The target, small ribosomal subunit protein uS9, poses a problem of mixed chemistry. At this largely helical site, nonpolar side chains lie among amides and charged groups, so a binder must cover the greasy surface without burying polar atoms unpaired.

Target sequence: MANTQYAGTGRRKVSVARVRLTPGSGKITINNRSFEEYIPAANLRAVVIQPFAVTSTDGTYDVNVNVVGGGFAGQAGATRHGIARALLQVDPDFRPALKSAGLLTRDSRMVERKKPGLKKARRASQFSKR

The starting design is an 82-residue helical minibinder: DREREAKRLVERFVRLLLKGEITEAEAKKELAKAVKKLGFTPSEVFRAIHDKILETDDEEAIKKYLVLLKIFAEIVKDMEAQ

Computed backbone of the complex, before any changes:
Amino acid sequence: MANTQYAGTGRRKVSVARVRLTPGSGKITINNRSFEEYIPAANLRAVVIQPFAVTSTDGTYDVNVNVVGGGFAGQAGATRHGIARALLQVDPDFRPALKSAGLLTRDSRMVERKKPGLKKARRASQFSKR
Amino acid sequence: DREREAKRLVERFVRLLLKGEITEAEAKKELAKAVKKLGFTPSEVFRAIHDKILETDDEEAIKKYLVLLKIFAEIVKDMEAQ
């Protein structure tokens, strides 16, 4: 019997992460390095593992990631996205939890880009609002 | 605004967990009640947790935000199972 492998590709900005999940103990390897070695910043490691927390599958799968492009923040986001997509291959019933947590979109939730709809009074109205 | 309110709620629970003033089981019960009372959607709470994780360098706080993320995911799963 072939071992089951679940795959997903994640993207964030210019970063692309190819993720493979296999049944295991939760070991994470990124670009042939350990998780902690590749991402020393704890908050970025926490970004990566959010899909496992949301689906209650932490410790269930070993994770192998090849990621390219961008900086570590973009790569962590791309990896998170790829893990979420791979988890949909594990069980389609994970979709509601992953979707409500915002983990199935490659873009972080961006609020306003500091450029809300512009109107002429806006440019002057900082000082002329009456 | 709702975003700031959700962050304050999440931060309060993490602070209580860090101080050992609330157990995880108590946090699940109380967070579920607070979210329902205040009318937050699951997306608002998840986003608040995500934002707080990125905003902090404190590793112990990050661990508790991840604990809270798992707790809230369980709350949402329980809501779907009713």

All structures and binding effects here are computed predictions, not experimental measurements. Each step alters the best design so far, called the parent, and its substitutions are carried forward only if they improve on it. Residues belong to the binder unless marked as the target's.

## Step 1: A73Y

Problem: A73, on helix 4, rests against target V54. Which way does predicted binding move with A73Y?

Solution: Sharply downward. Tyrosine keeps target V54 and reaches target A97, while H50 gains packing against target Q50. Despite the added contact, the ring is probably too bulky for this position.

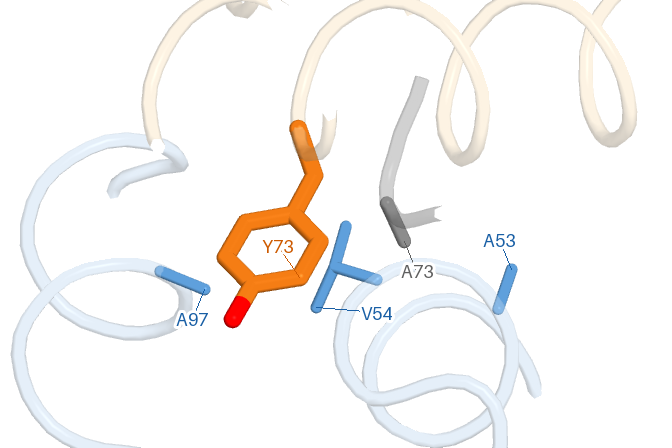
A73Y beside target A53, V54 and A97, with the old side chain gray, the new one orange and target residues blue. These views use one predicted model apiece and draw its polar contacts as dashes; the text follows the consensus of the predictions, so the two can differ.

## Step 2: L16K

Problem: L16, on helix 1, has no lasting contact with the target. Is the L16K variant predicted to retain less affinity than the parent?

Solution: No, it is predicted to hold more, and it becomes the parent. Lysine makes no lasting contact either, so the interface does not explain the gain.

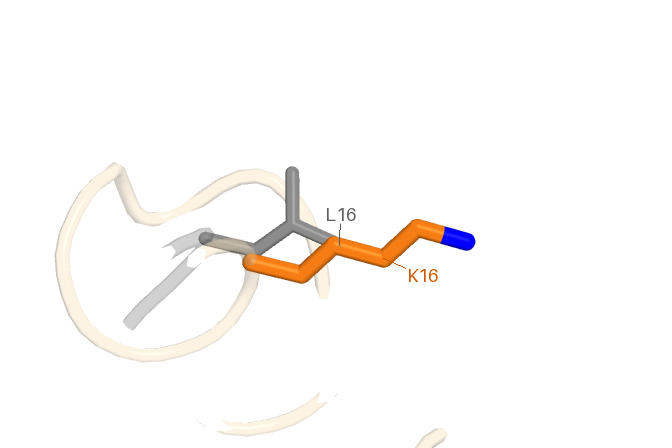
L16K, with no target residue near enough to show.

## Step 3: E5M

Problem: E5, also on helix 1, lies away from the interface. Is E5M predicted to strengthen or weaken binding?

Solution: Neither; predicted binding stays about the same, and E5 remains. Methionine is likewise out of the target's reach.

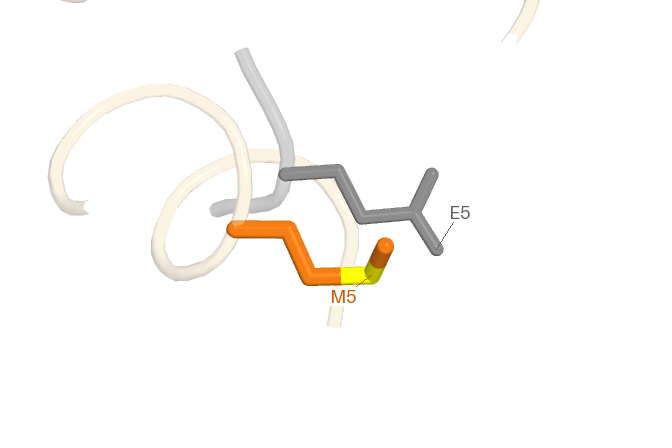
E5M, with no target residue nearby.

## Step 4: L54H

Problem: L54, on helix 3, lies against target V47 and hydrogen-bonds through its backbone to target N43. Evaluate L54H: better binder, worse binder, or equivalent?

Solution: A worse binder, by prediction. Histidine only grazes target N43 and V47. A flat, polar ring probably matches the valine less well than leucine does.

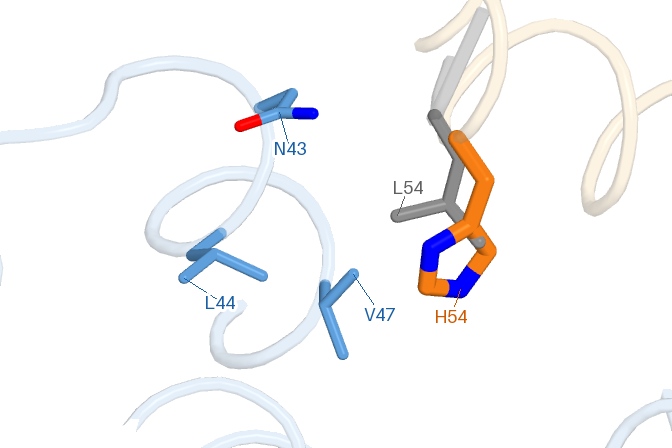
L54H beside target N43, L44 and V47.

## Step 5: R47W

Problem: R47, on helix 3, just brushes target R109. Does R47W weaken or strengthen the binder's modelled grip?

Solution: It weakens the modelled grip. Tryptophan finds no steady partner on the target. Removing a positive charge near another might seem helpful, and the contacts leave the loss unexplained.

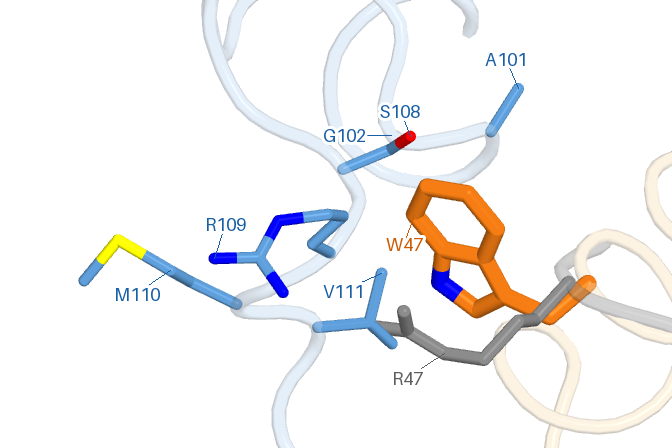
R47W with target residues including S108, R109 and M110.

## Step 6: F46I and I62K

Problem: F46, on helix 3, covers target S100 and A101, while I62, on helix 4, meets target A42 and N43. Could F46I with I62K boost binding?

Solution: No, predicted binding falls steeply, and the binder can no longer be placed reliably on the target. Losing the ring and putting a charge in a packed position may both hurt, but their effects cannot be separated.

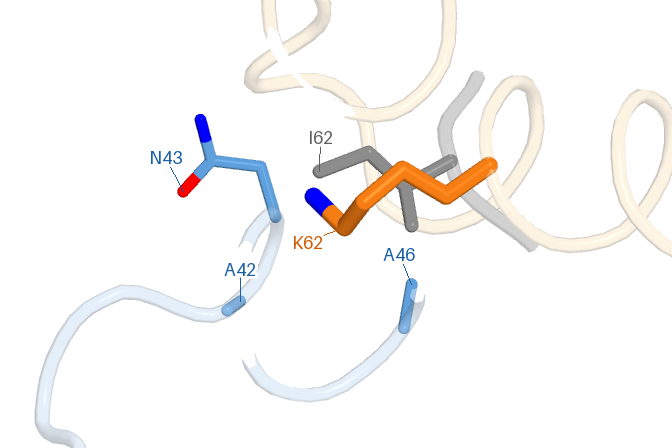
I62K beside target A42, N43 and A46.

## Step 7: F46Y

Problem: The parent still has F46 against target S100 and A101. Which way does predicted binding move with F46Y?

Solution: Upward, and Y46 is carried forward. Tyrosine keeps the same partners. On helix 4, E59 gains a salt bridge to target R45, while K70 gains one to target D58 and touches target A53. The hydroxyl may suit this partly polar patch and let the binder settle more favorably.

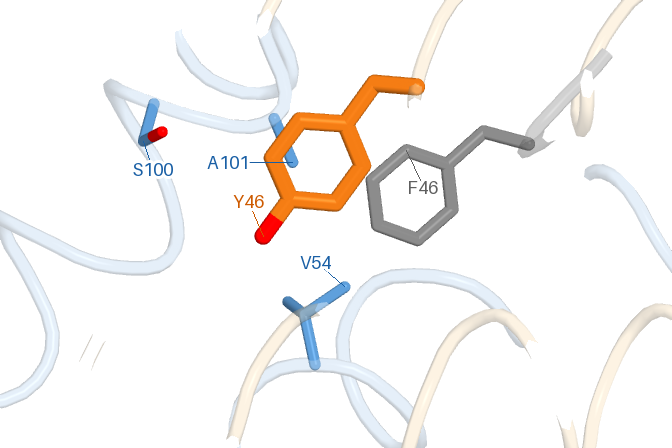
F46Y beside target V54, S100 and A101.

## Step 8: S43A and H50Y

Problem: On helix 3, S43 has no steady target partner and H50 touches target M110. Is the variant with S43A and H50Y expected to retain less affinity than the parent?

Solution: No, it is expected to hold more, and both substitutions are kept. A43 stays unengaged, while Y50 lies against target Q50 and hydrogen-bonds to the backbone of target A101. E80 gains a hydrogen bond to target S100, and K70 loses its salt bridge. Tyrosine's reach is a plausible cause, but so is alanine's preference for helices, and neither substitution is tested alone.

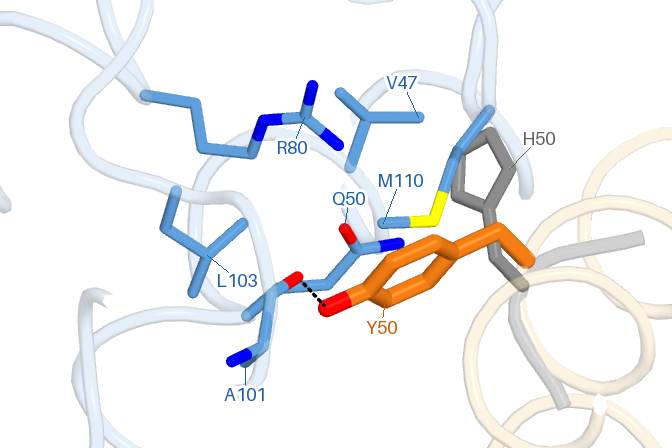
H50Y with target residues including Q50, A101 and M110.

## Step 9: L31F

Problem: L31, on helix 2, sits outside the interface. Is L31F predicted to strengthen or weaken binding?

Solution: Neither; the prediction hardly moves, and L31 stays. Phenylalanine also finds nothing to touch on the target.

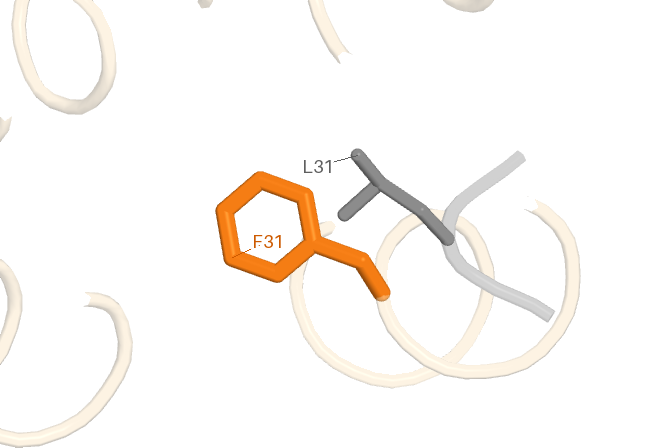
L31F, with no target residue close enough to draw.

## Step 10: Y50N

Problem: Y50 engages target Q50 and the backbone of target A101. Evaluate Y50N: better binder, worse binder, or equivalent?

Solution: Roughly equivalent in the prediction, so Y50 stays. Asparagine hydrogen-bonds to target Q50 and R80, while E59 loses its salt bridge and E80 its hydrogen bond. The new polar contacts may offset those losses.

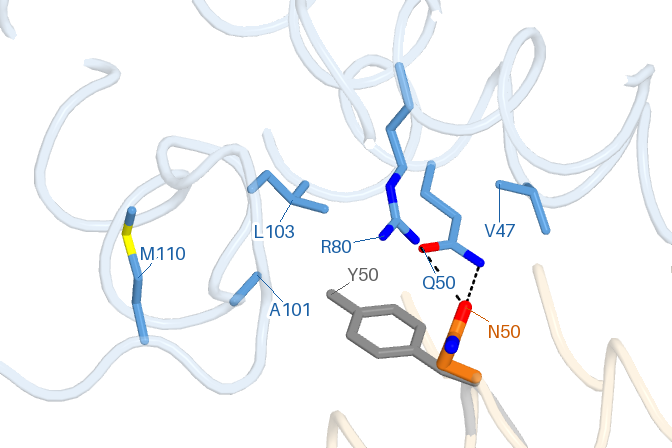
Y50N with target residues including Q50, R80 and A101.

## Step 11: R47I

Problem: In this parent, R47 leans on target M110. Does R47I weaken or strengthen the grip?

Solution: Neither; the modelled grip is essentially unchanged, and R47 stays. Isoleucine only skims target E112, and the E59 salt bridge disappears. Arginine's contact with target M110 therefore seems dispensable.

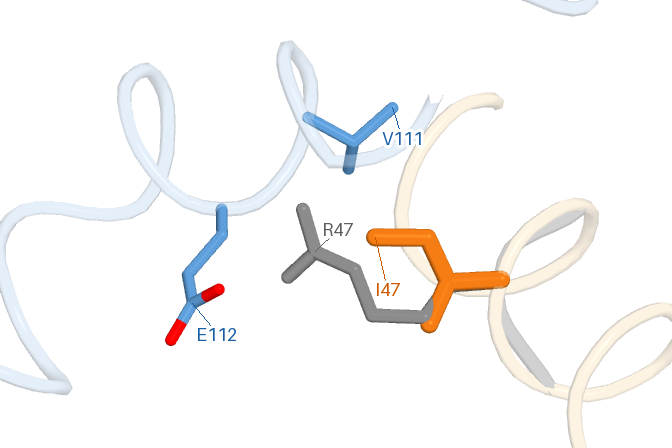
R47I near target V111 and E112, with the old binder laid onto the new pose.

## Step 12: A73R

Problem: A73 still sets its methyl group against target V54. Could A73R boost binding?

Solution: No, it is predicted to reduce binding. Arginine touches target V54 and A97, but E80 loses its hydrogen bond to target S100. As with tyrosine, a large side chain may keep helix 4 from seating closely.

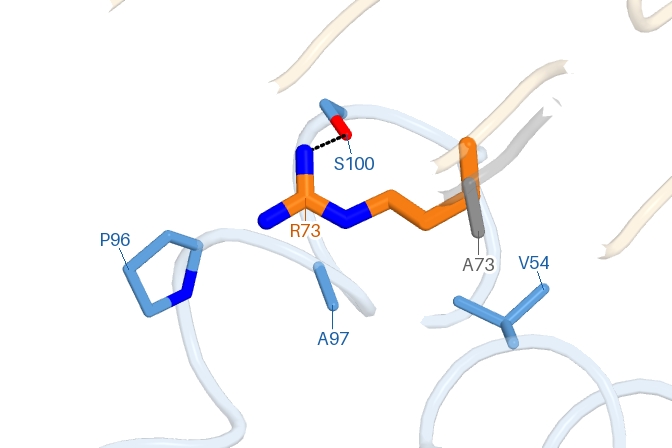
A73R beside target V54, P96, A97 and S100.

## Step 13: E3V

Problem: E3, early in helix 1, has no persistent target contact. Which way does predicted binding move with E3V?

Solution: Nowhere; it stays about flat, and E3 remains. Valine forms no persistent contact either, which probably explains the indifference.

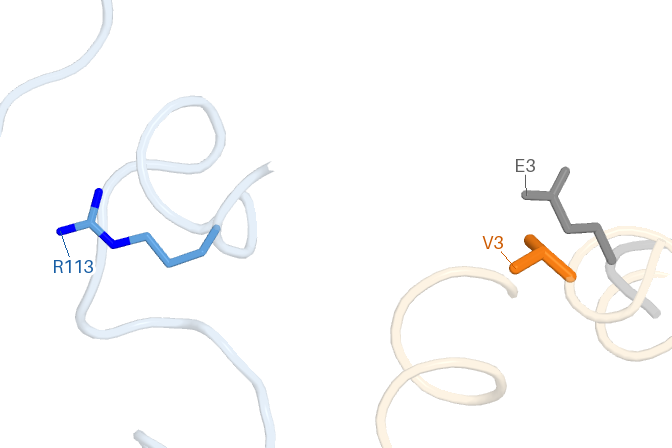
E3V with target R113.

## Step 14: E59D and L69V

Problem: On helix 4, E59 touches target A42 and pairs with target R45, while L69 spans target Q50, A53 and V54. Does the variant with E59D and L69V retain less affinity than the parent?

Solution: Yes, far less, by prediction. Aspartate loses the salt bridge and scarcely reaches target A42, and valine keeps only target A53. Both side chains appear too short, although the loss cannot be assigned to either alone.

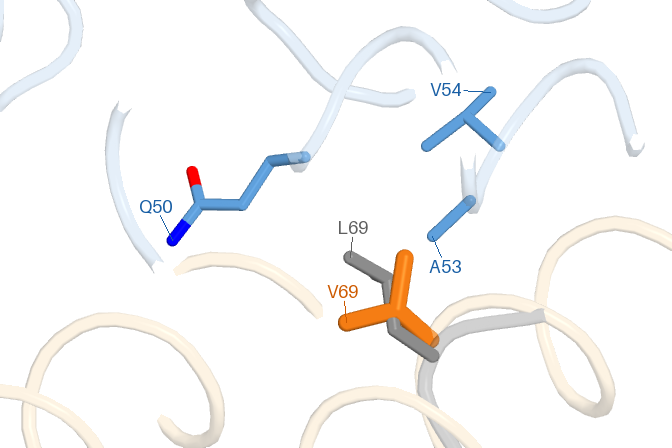
L69V beside target Q50, A53 and V54.

## Step 15: Y46F and Y50N

Problem: Y46 covers target S100 and A101, and Y50 engages target Q50 and A101. Is Y46F with Y50N predicted to strengthen or weaken binding?

Solution: It is predicted to weaken it. F46 keeps the same partners, and N50 hydrogen-bonds to target Q50 and R80. The E59 salt bridge, the E80 hydrogen bond and L69's contact with target A53 are lost. Since Y50N alone is about neutral, the missing hydroxyl at position 46 is the likely cause, in agreement with step 7.

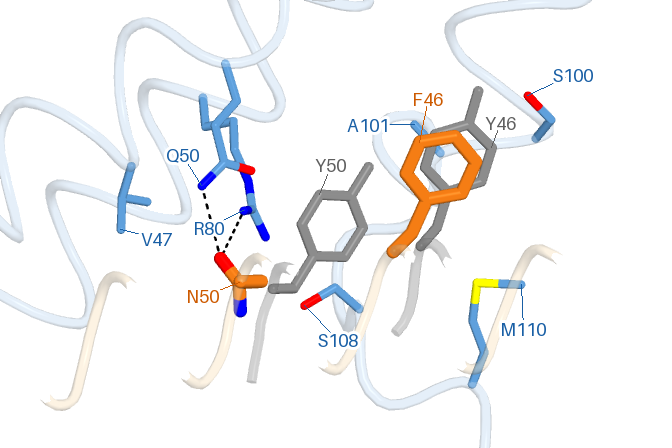
Y46F and Y50N with target residues including Q50, R80, S100 and A101.

## Step 16: L54M

Problem: L54 still meets target V47, with its backbone bonded to target N43. Evaluate L54M: better binder, worse binder, or equivalent?

Solution: A worse binder, as modelled. Methionine keeps the backbone bond but lies against target N43 and L44 in place of V47. R47 gains contact with target R113, while Y50 loses its hold on target Q50 and A101, and E80 its hydrogen bond. Together with L54H, this suggests that leucine's branched shape against target V47 matters.

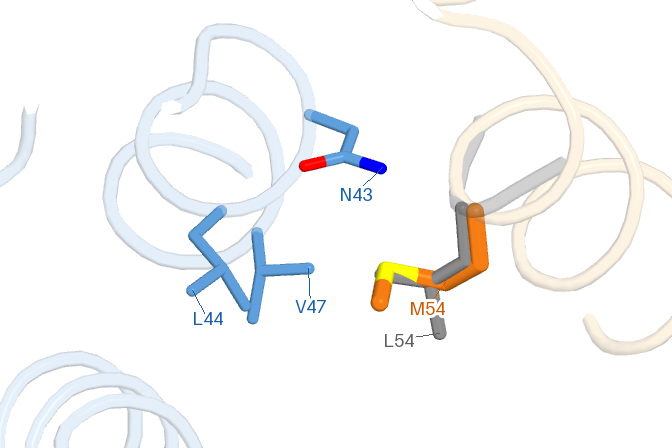
L54M beside target N43, L44 and V47, with the old binder laid onto the new pose.

## Step 17: L69M

Problem: L69 nestles among target Q50, A53 and V54. Does L69M weaken or strengthen the grip?

Solution: It weakens the predicted grip. Methionine keeps target Q50 and V54 but misses target A53, and the E59 salt bridge is lost. An unbranched chain probably fills this spot less completely, despite its similar nonpolar character.

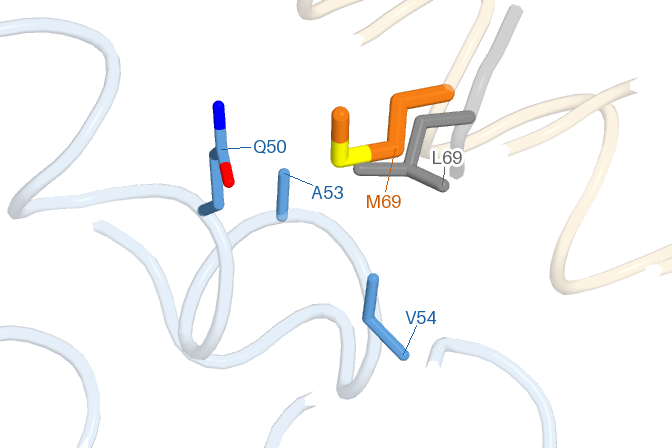
L69M beside target Q50, A53 and V54.

## Step 18: E55M

Problem: E55 follows L54 on helix 3 but has no steady target partner. Could E55M boost binding?

Solution: No, predicted binding stays about level, and E55 remains. Methionine gains no partner either, so its nonpolar surface presumably goes unused.

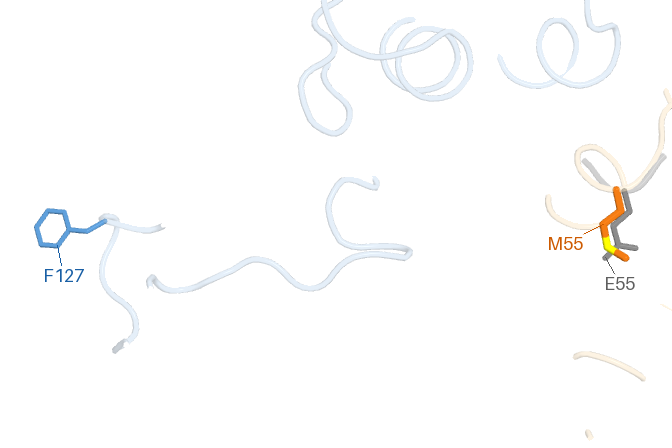
E55M with target F127.

## Step 19: A73Y

Problem: A73 touches target V54 as in step 1, but the parent has since changed. Which way does predicted binding move with A73Y now?

Solution: Sharply downward again. Tyrosine trades target V54 for target A97. Along helix 4, E59 loses its salt bridge, L69 loses target A53 and K70 loses target S56, suggesting that the ring displaces the helix.

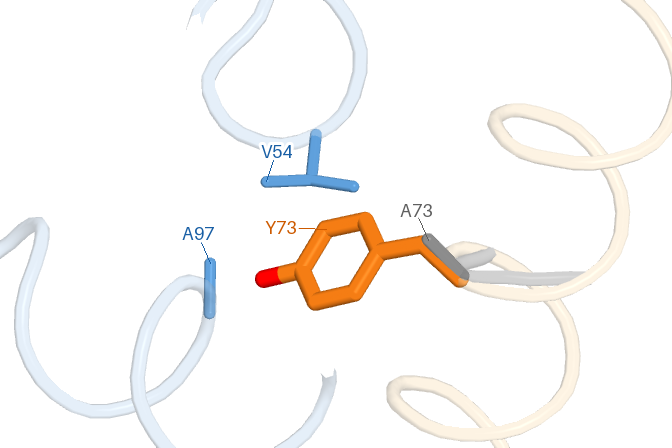
A73Y beside target V54 and A97, with the old binder laid onto the new pose.

## What this target wants

The best design carries L16K, S43A, F46Y and H50Y, and is predicted to bind far better than the start, with a confidently modelled interface.

Final sequence: DREREAKRLVERFVRKLLKGEITEAEAKKELAKAVKKLGFTPAEVYRAIYDKILETDDEEAIKKYLVLLKIFAEIVKDMEAQ

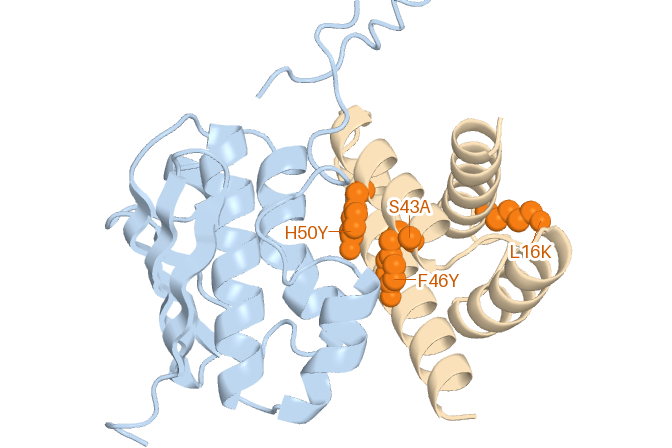
The final complex, with the target pale blue, the binder pale orange and side chains that differ from the start as orange spheres.

The predictions favor an interface carried by helices 3 and 4. On helix 3, they prefer tyrosine to phenylalanine at position 46, over target S100 and A101, and leucine at 54, against target V47. Position 50 accepts tyrosine or asparagine, each of which hydrogen-bonds to the target. I53 adds contact with target N43 but is untested.

On helix 4, they favor leucine at 69, across target Q50, A53 and V54, and a small alanine at 73. I62 and L66 extend the nonpolar face over target A42, N43, A46 and I49, though neither is varied alone. At the ends, E59 pairs with target R45 and E80 with target S100, but both links can disappear without a net predicted cost.

The predictions argue against bulk at 73, tryptophan at 47, histidine at 54, and methionine in place of L54 or L69. They strongly disfavor the pairs F46I with I62K and E59D with L69V. Substitutions outside the interface mostly change little, with L16K the unexplained exception. Overall, they favor closely fitting nonpolar shapes and well-placed polar groups over added size.